# Changing a nanobody step by step against a DUF1904 protein

The target was a DUF1904 domain-containing protein from Pseudobdellovibrionaceae: MPHIRIRSLSDSAVQDLSASLPTELAKILNTPEDNFTIEKIATTFYRHGKSLPDGEGDPMIEFLWFDRGSEIRDAAAKKVTDLVRQHTTSEYIAVVFANLPPDHYYENGVKF

The starting binder was a nanobody of 112 residues: EVQLVESGGGLVQAGGSLRLSCVASGIKLRGYEVAWYRQPPGNERDWVATITSRYTGEADSVKGRFTVSRDNAKNTLYLQMNSLEPEDTATYYCWDNIRQIWGQGTLVTVSS

Structure prediction before any mutation:
């Protein structure tokens, strides 16, 4: 972990990002590249009674992770934004960090 | 409370090997993201290697020479350092990346 959830980008954009995000973020987090898990969440957004099909809303990238302090978070947010911008024409890219308490995380039934 | 205690530092000739230990108390090391950093004299701390529940990673400067490992029964993290060079001279620290806790450090001096 970290686990990265990506909304409102195409399958091909997420595939490309799955190659670049671990490489670049590992340098910032000082963690192995294989530690990152990336998923695409197919999402339809709704605004004022209209739907935005999957891939057509503003990109939203969500980290589920253990907190590493604001310096690392800010650097990660900037790097993610820079990389995602190469795959969208949207003016807005949201990067969100959801911090887990370490004792709320289990692997194979074993608490961290 | 969590404590990390490093040991195994000392004086070694260039080309030699040394094994550092980091003993944890107050937590089980299994499943945790724990790293080695080093601080050369008069310089900042540099990342050396990280071990997670599933993966390891090393800085480019030590890749192929240093190996991080864990012994869950002894609650101990290891750094095996081979082919040591004078540039590896530093105080080596164990770091819990999740709880942001440093050990006290162990000095490694590599003579030419």
């Amino acid at each position: 972990m970290p686990h990265i959830r990506i909304r409102s980008l195409s399958d091909s954009a997420v595939q490309d990002l799955s190659a670049s995000l671990p490489t670049e973020l590992a340098k910032i987090l000082n963690t192995p590249e294989d530690n990152f898990t990336i998923e695409k969440i197919a999402t339809t957004f709704y605004r004022h009674g209209k739907s935005l099909p999957d891939g057509e809303g503003d990109p939203m990238i969500e980290f589920l992770w253990f907190d590493r302090g604001s310096e690392i978070r800010d650097a990660a947010a900037k790097k993610v934004t820079d990389l995602v911008r190469q795959h969208t024409t949207s003016e807005y890219i949201a990067v969100v960090f959801a911090n887990l308490p370490p004792d709320h995380y289990y692997e194979n039934g074993v608490k961290f | 409370e969590v404590q990390l205690v490093e040991s195994g530092g000392g004086l070694v000739q260039a080309g030699g090997s040394l094994r550092l230990s980091c003993v944890a108390s107050g937590i089980k090391l299994r499943g945790y993201e724990v790293a080695w950093y080093r601080q050369p004299p008069g310089n900042e701390r540099d990342w050396v290697a990280t071990i997670t529940s599933r993966y390891t990673g090393e800085a480019d400067s030590v890749k192929g020479r240093f190996t991080v490992s864990r012994d869950n029964a002894k609650n101990t993290l290891y750094l095996q350092m081979n082919s040591l060079e004078p540039e590896d001279t530093a105080t080596y620290y164990c770091w819990d990346n999740i709880r942001q806790i440093w050990g006290q450090g162990t000095l490694v001096t590599v003579s030419s």

Residues are numbered sequentially along each chain, without an antibody numbering scheme. No experiment stands behind the structures or binding outcomes described here; all are predictions.

The site consisted mostly of target loops. Binder CDR2 and the framework residues Tyr37 and Trp47 met the target stretch from Asn30 to Asn35, while binder Glu33 linked that stretch to target Arg68. Other CDR residues reached target Phe66, Pro102, Glu107, Val110 and Phe112. The starting binder served as the first running best.

Step 1. Binder Tyr55, in CDR2, was changed to Ser. The tyrosine had rested against target Pro32, Asp34 and Asn35. Against the running best, Tyr55 to Ser won on predicted binding by a wide margin and was carried forward. The serine formed a hydrogen bond to target Asp34, while binder Ser53 lost contact with target Phe112. The ring had probably been too bulky for this spot.

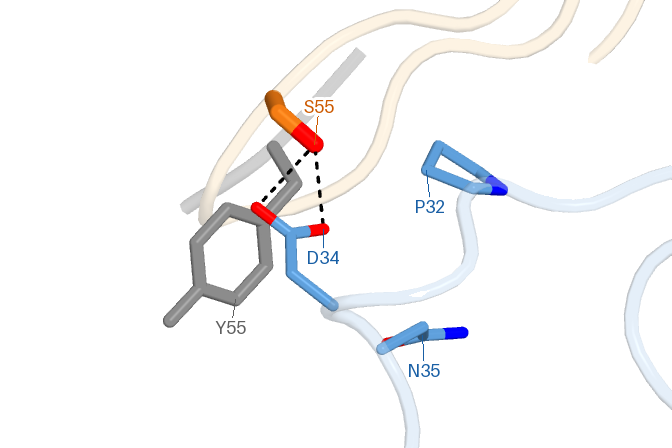
Binder Tyr55 to Ser, with the old side chain gray, the new one orange, and target Pro32, Asp34 and Asn35 blue. These views use one predicted model apiece and draw its polar contacts as dashes; only those that persist from model to model count as bonds in the text.

Step 2. Two changes were made in binder CDR3, Asn97 to Asp and Arg99 to Phe. The asparagine had grazed target Leu29, Asp67 and Arg68, and the arginine had grazed target Pro102 and Phe112. The computed verdict was much worse binding, and the pair was dropped. Asp97 made a salt bridge with target Arg68, but Phe99 found no lasting partner. The salt bridge may not have repaid the cost of burying a charge or losing the arginine.

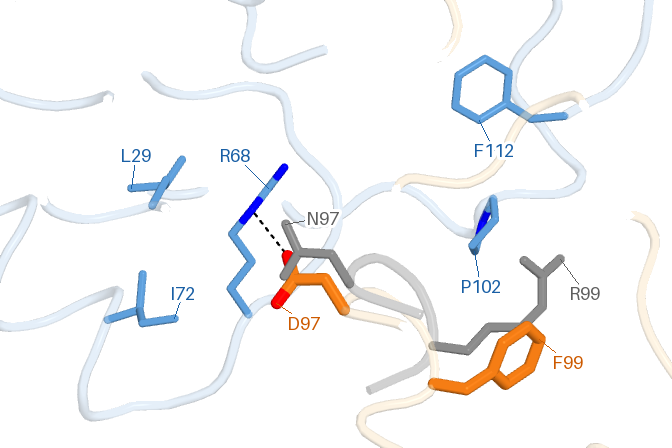
Binder Asn97 to Asp and Arg99 to Phe, near target Leu29, Arg68, Pro102 and Phe112.

Step 3. Binder Thr52, which lay in CDR2 against target Pro32 and Asn35, was changed to Val. This binder was predicted to engage the target less tightly than the running best, and it was set aside. Valine kept both contacts, and binder Ser55 gained one with target Pro32. Replacing the hydroxyl with a methyl group preserved the shape, and the contacts did not explain the loss.

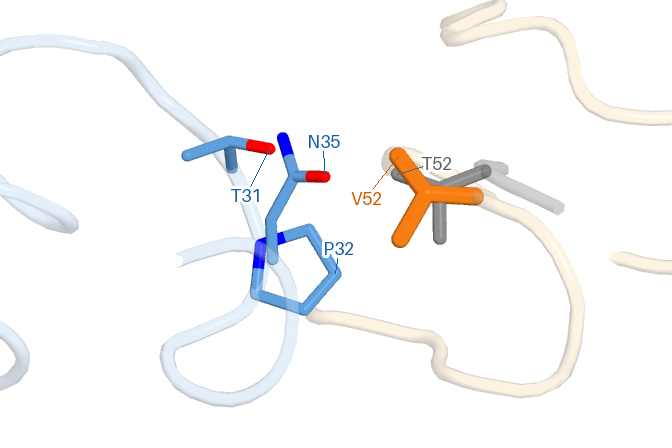
Binder Thr52 to Val, beside target Thr31, Pro32 and Asn35.

Step 4. Binder Tyr32, in CDR1, was changed to Arg. The tyrosine had leaned on target Phe112 and hydrogen-bonded to its backbone. When the change was introduced, modelled binding improved, and it was kept. Arg32 still lay against Phe112, without the hydrogen bond. Because Phe112 ends the target chain as modelled, a positive charge may have suited its terminal carboxylate, although no salt bridge appeared.

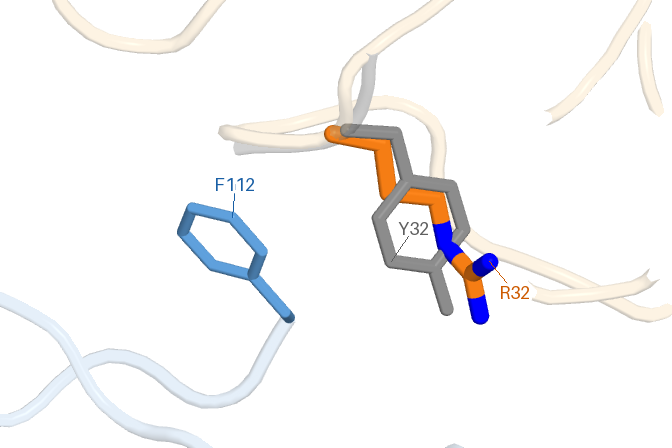
Binder Tyr32 to Arg, beside target Phe112.

Step 5. In binder CDR2, Arg54 was changed to Leu and Thr56 to Met. Arg54 had contacted target Asp34, and Thr56 had only brushed target Pro32. Afterward the binder was expected to hold the target far more loosely, so neither change was kept. The new residues made much the same contacts, but hydrogen bonds vanished from binder Tyr37 to target Asn30 and from binder Ser53 to target Glu107. Removing a positive charge near acidic target residues may have contributed.

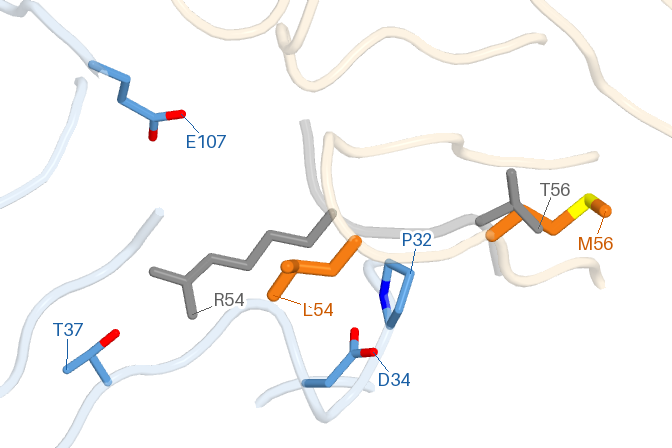
Binder Arg54 to Leu and Thr56 to Met, with target Pro32, Asp34, Thr37 and Glu107.

Step 6. The same binder positions, next to target Asp34 and Pro32, received Arg54 to Tyr and Thr56 to Trp. The variant showed a loss in predicted affinity and was discarded. Tyr54 hydrogen-bonded to target Glu107, Trp56 hardly reached target Pro32, and binder Tyr37 again lost its bond to target Asn30. Extra bulk at position 56 seemed to add little interface, though neither change was tested alone.

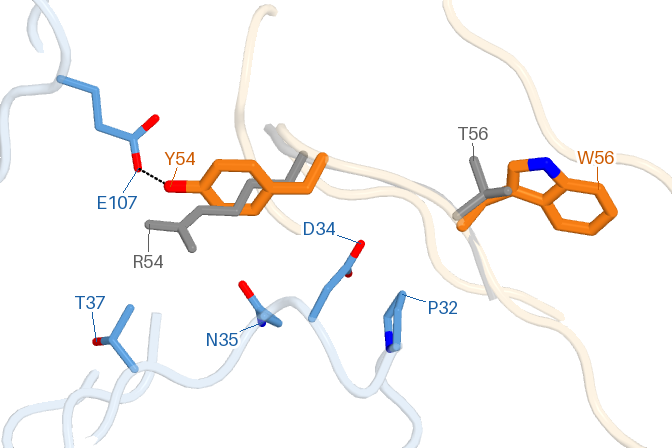
Binder Arg54 to Tyr and Thr56 to Trp, with target Pro32, Asp34 and Glu107.

Step 7. Binder Glu33, in CDR1, was changed to Arg, and Gly57, in CDR2, to Ser. The glutamate had hydrogen-bonded to target Thr31 and Asn35 and formed a salt bridge with target Arg68, while the glycine had skimmed target Pro32. Against the running best, the pair lost heavily on predicted binding and was rejected. The binder could no longer be placed reliably, so its new contacts were unknown. A likely cause was the charge reversal, which would set one arginine against another.

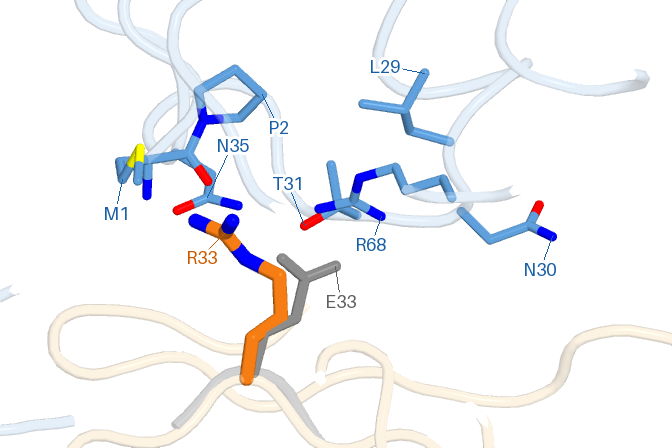
Binder Glu33 to Arg, laid onto the earlier design's pose, with target Thr31, Asn35 and Arg68.

Step 8. Binder Gly31, in CDR1, was changed to Asp, and Ser55 to Gln. The glycine had lightly touched target Phe112, and the serine had bonded to target Asp34. Computed binding worsened sharply, and the running best stood. Asp31 lay against target Phe112 and Gln55 against target Pro32 and Asp34, but binder Tyr37 and Ser53 lost their hydrogen bonds to the target. Renewed bulk at position 55 and the loss of a flexible glycine were both plausible causes.

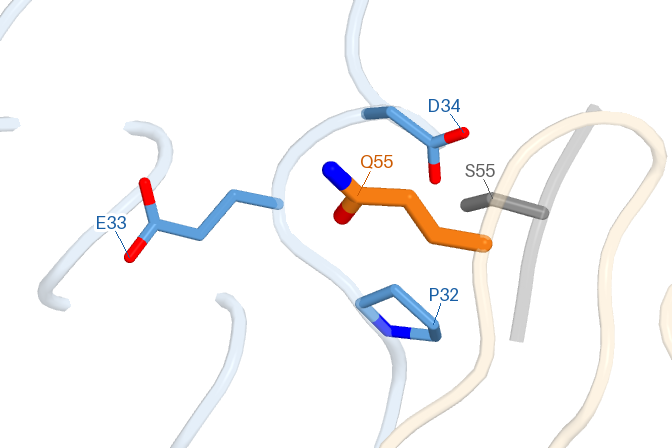
Binder Ser55 to Gln, beside target Pro32, Glu33 and Asp34.

Step 9. Binder Lys28, in CDR1, was changed to Ile, and Ile98, in CDR3, to Ala. Lys28 had made no persistent contact, whereas Ile98 had sat against target Phe66, Pro102 and Phe112. The resulting binder was predicted to engage the target more tightly and became the running best. Ile28 just reached target Val110, and Ala98 retained both phenylalanine contacts. Binder Asn97 gained a hydrogen bond to target Arg68, and binder Arg99 gained one to the backbone of target Phe112, although binder Ser53 lost its bond to target Glu107. The smaller alanine may have let CDR3 settle closer, but its effect could not be separated from that of Ile28.

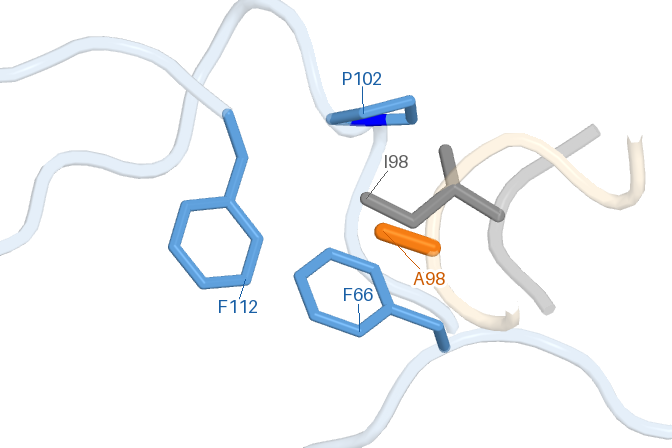
Binder Ile98 to Ala, among target Phe66, Pro102 and Phe112.

Step 10. Binder Glu33 was changed to Asn and Ser55 to Gly. The glutamate had held target Thr31, Asn35 and Arg68, and the serine target Asp34. When the pair was introduced, modelled binding was greatly weakened, and it was not kept. No trustworthy arrangement of the complex emerged. Asparagine is shorter than glutamate and uncharged, so this step and step 7 suggested a need for the carboxylate, though each included a second change.

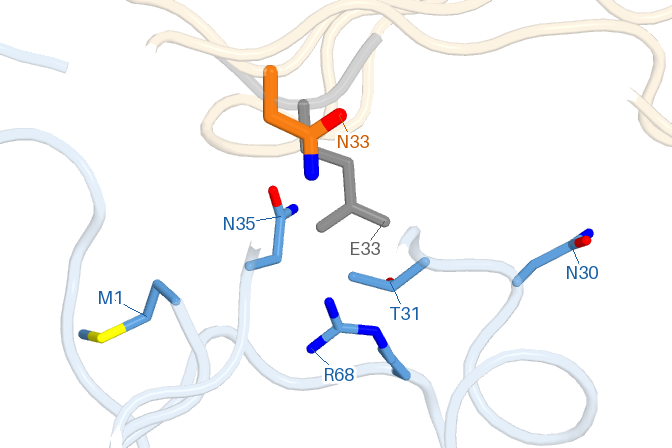
Binder Glu33 to Asn, with target Thr31, Asn35 and Arg68.

Step 11. Binder Ser55, the hydrogen-bond partner of target Asp34, was changed to His. After this change the binder was expected to hold on much more loosely, and serine stayed. Histidine also bonded to Asp34 and pressed against it, while binder Arg54 lost contact with that residue. Since a hydrogen bond survived, the size of the ring was the likelier problem.

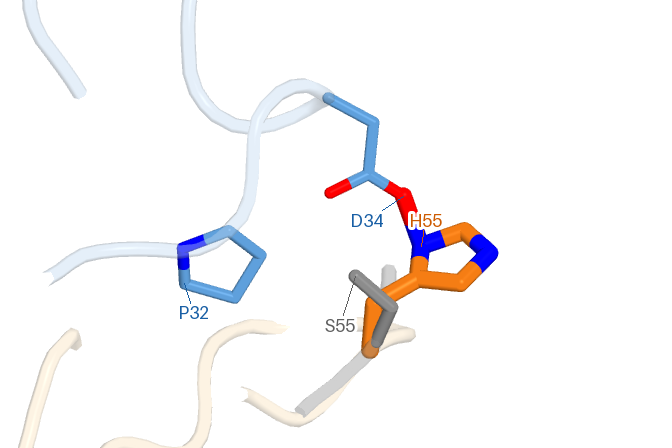
Binder Ser55 to His, beside target Pro32 and Asp34.

Step 12. Binder Thr52 to Val was combined with Gly57 to Ala. The threonine had rested on target Pro32 and Asn35, and the glycine had scarcely met Pro32. The variant showed a gain in predicted affinity, and both changes were carried forward. Val52 kept the old contacts, Ala57 fitted against target Thr31 and Pro32, and binder Ser55 also reached Pro32. Binder Trp47 lost its hydrogen bond to the backbone of target Asn30, and binder Arg54 lost contact with target Asp34. Valine alone had lost in step 3, so the added methyl group at position 57 probably supplied the gain, although the running best had changed in between.

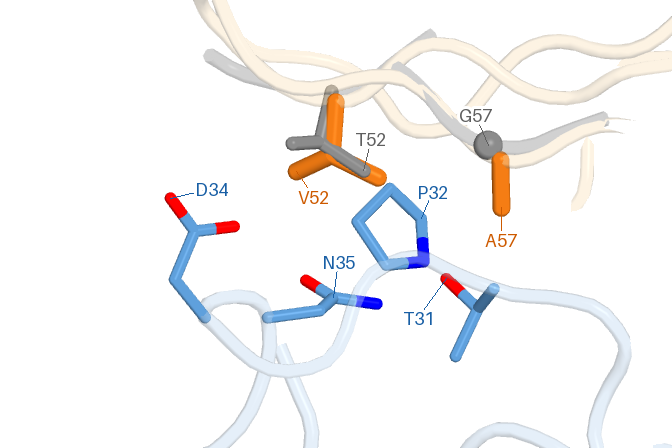
Binder Thr52 to Val and Gly57 to Ala, with target Thr31, Pro32, Asp34 and Asn35.

Step 13. Binder Ala57 was changed to Leu and Asn97 to Gln. The alanine had touched target Thr31 and Pro32, and the asparagine had bonded to target Arg68. Against the running best, the pair roughly tied on predicted binding and was not adopted. Leu57 additionally reached target Asn30. Gln97 lay along target Arg68, kept that bond and added others to the backbone of target Phe66 and Asp67. The cost of ordering longer side chains and shedding water may have offset these extra contacts.

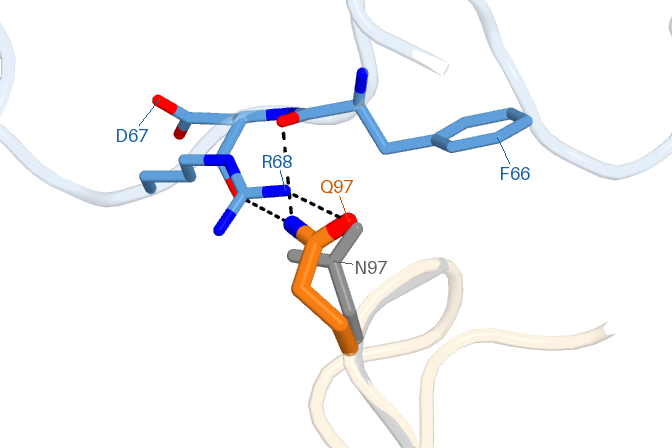
Binder Asn97 to Gln, with target Phe66, Asp67 and Arg68.

Step 14. Binder Gly31, in faint contact with target Glu107 and Phe112, was changed to Pro. The computed verdict was worse binding, so glycine remained. Proline made fuller contact with Phe112, as aspartate had in step 8. The CDR1 loop may have needed a backbone shape that glycine adopts more easily.

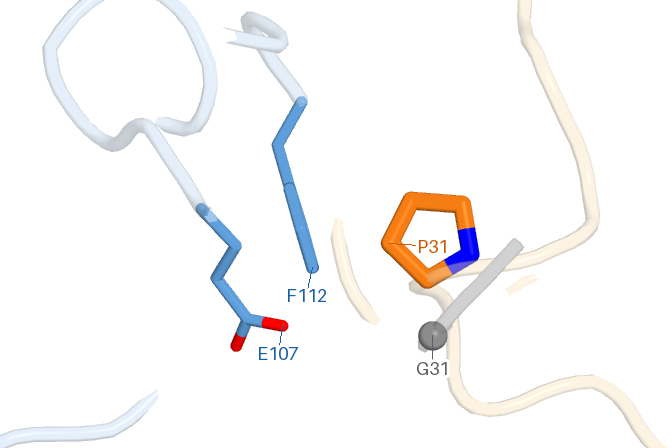
Binder Gly31 to Pro, near target Glu107 and Phe112.

Step 15. Binder Ser55, which now touched target Pro32 as well as bonding to target Asp34, was changed to Ala. This binder was predicted to engage the target about as tightly as the running best, which was retained. Alanine sat against both residues with no hydrogen bond. The hydroxyl therefore seemed dispensable, pointing to small size as the main benefit of step 1.

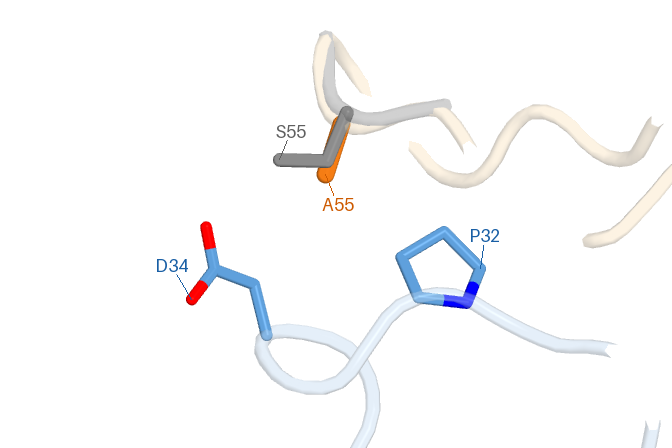
Binder Ser55 to Ala, beside target Pro32 and Asp34.

Step 16. Binder Thr50, in CDR2, was changed to Leu. The threonine had hydrogen-bonded to the backbone of target Asn30 and nestled against target Thr31 and Pro32. With leucine introduced, modelled binding was severely weakened, and the change was dropped. Only the Thr31 contact remained, and binder Ile28 lost its contact with target Val110. Leucine has no hydroxyl to make the bond and was probably too large for the space.

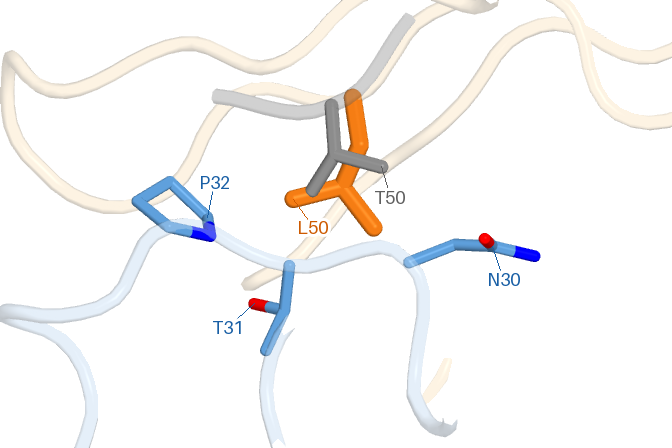
Binder Thr50 to Leu, with target Asn30, Thr31 and Pro32.

Step 17. Binder Ile27, in CDR1, was changed to Thr, and Ser55 to Gly. The isoleucine had no stable target partner, while the serine had met target Pro32 and Asp34. Afterward the binder was expected to hold the target more loosely, and the pair was discarded. Thr27 likewise found no partner, and Gly55 only grazed Pro32. Binder Ala98 gained contact with target Pro102, but binder Ile28 parted from target Val110 and binder Asn97 lost its bond to target Arg68. Glycine may have been too small or flexible, or Thr27 may have disturbed CDR1.

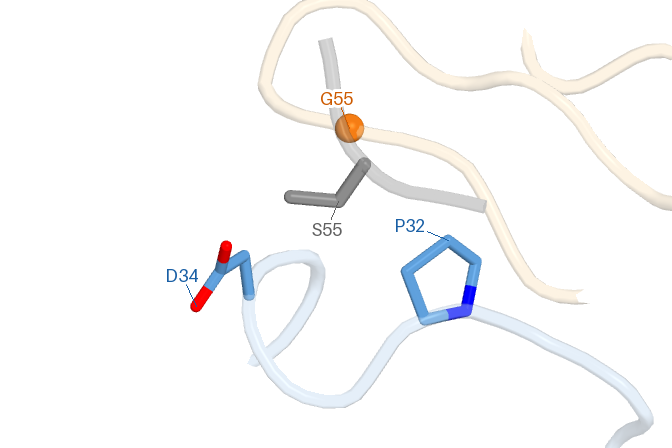
Binder Ser55 to Gly, beside target Pro32 and Asp34.

The best design overall came from step 12 and was predicted to bind far better than the starting nanobody, with a confidently modelled interface. It carried Lys28 to Ile, Tyr32 to Arg, Thr52 to Val, Tyr55 to Ser, Gly57 to Ala and Ile98 to Ala.

Its sequence was: EVQLVESGGGLVQAGGSLRLSCVASGIILRGREVAWYRQPPGNERDWVATIVSRSTAEADSVKGRFTVSRDNAKNTLYLQMNSLEPEDTATYYCWDNARQIWGQGTLVTVSS

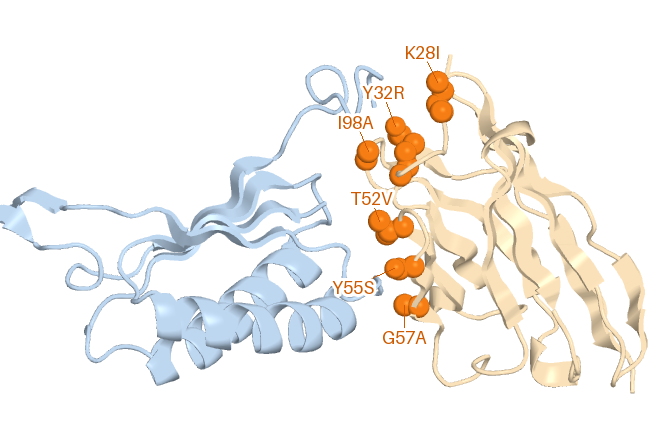
The final complex, with the target pale blue, the binder pale orange, and side chains that differ from the start as orange spheres.

For this target, the predictions favored a binder with two polar anchors: Glu33, facing target Thr31, Asn35 and Arg68, and Thr50, bonded to the backbone of target Asn30. Around target Pro32 they favored compact binder side chains, namely Ser or Ala at position 55, and Ala at 57 together with Val at 52. On the side of target Phe66, Val110 and Phe112, they favored binder Arg32, the pairing of Ile28 with Ala98, and a retained Gly31. Binder Asn97, Arg99 and Gln100 completed the final interface with polar contacts, including a salt bridge from Arg99 to target Asp103.

The predictions disfavored bulk at binder position 55, Leu at 50 and Pro at 31. They also went against every variant that replaced binder Glu33, Arg54 or Arg99, although those residues were only changed alongside another. Added contacts were often not enough, and the favored designs kept the polar anchors while matching side-chain size to the space around them.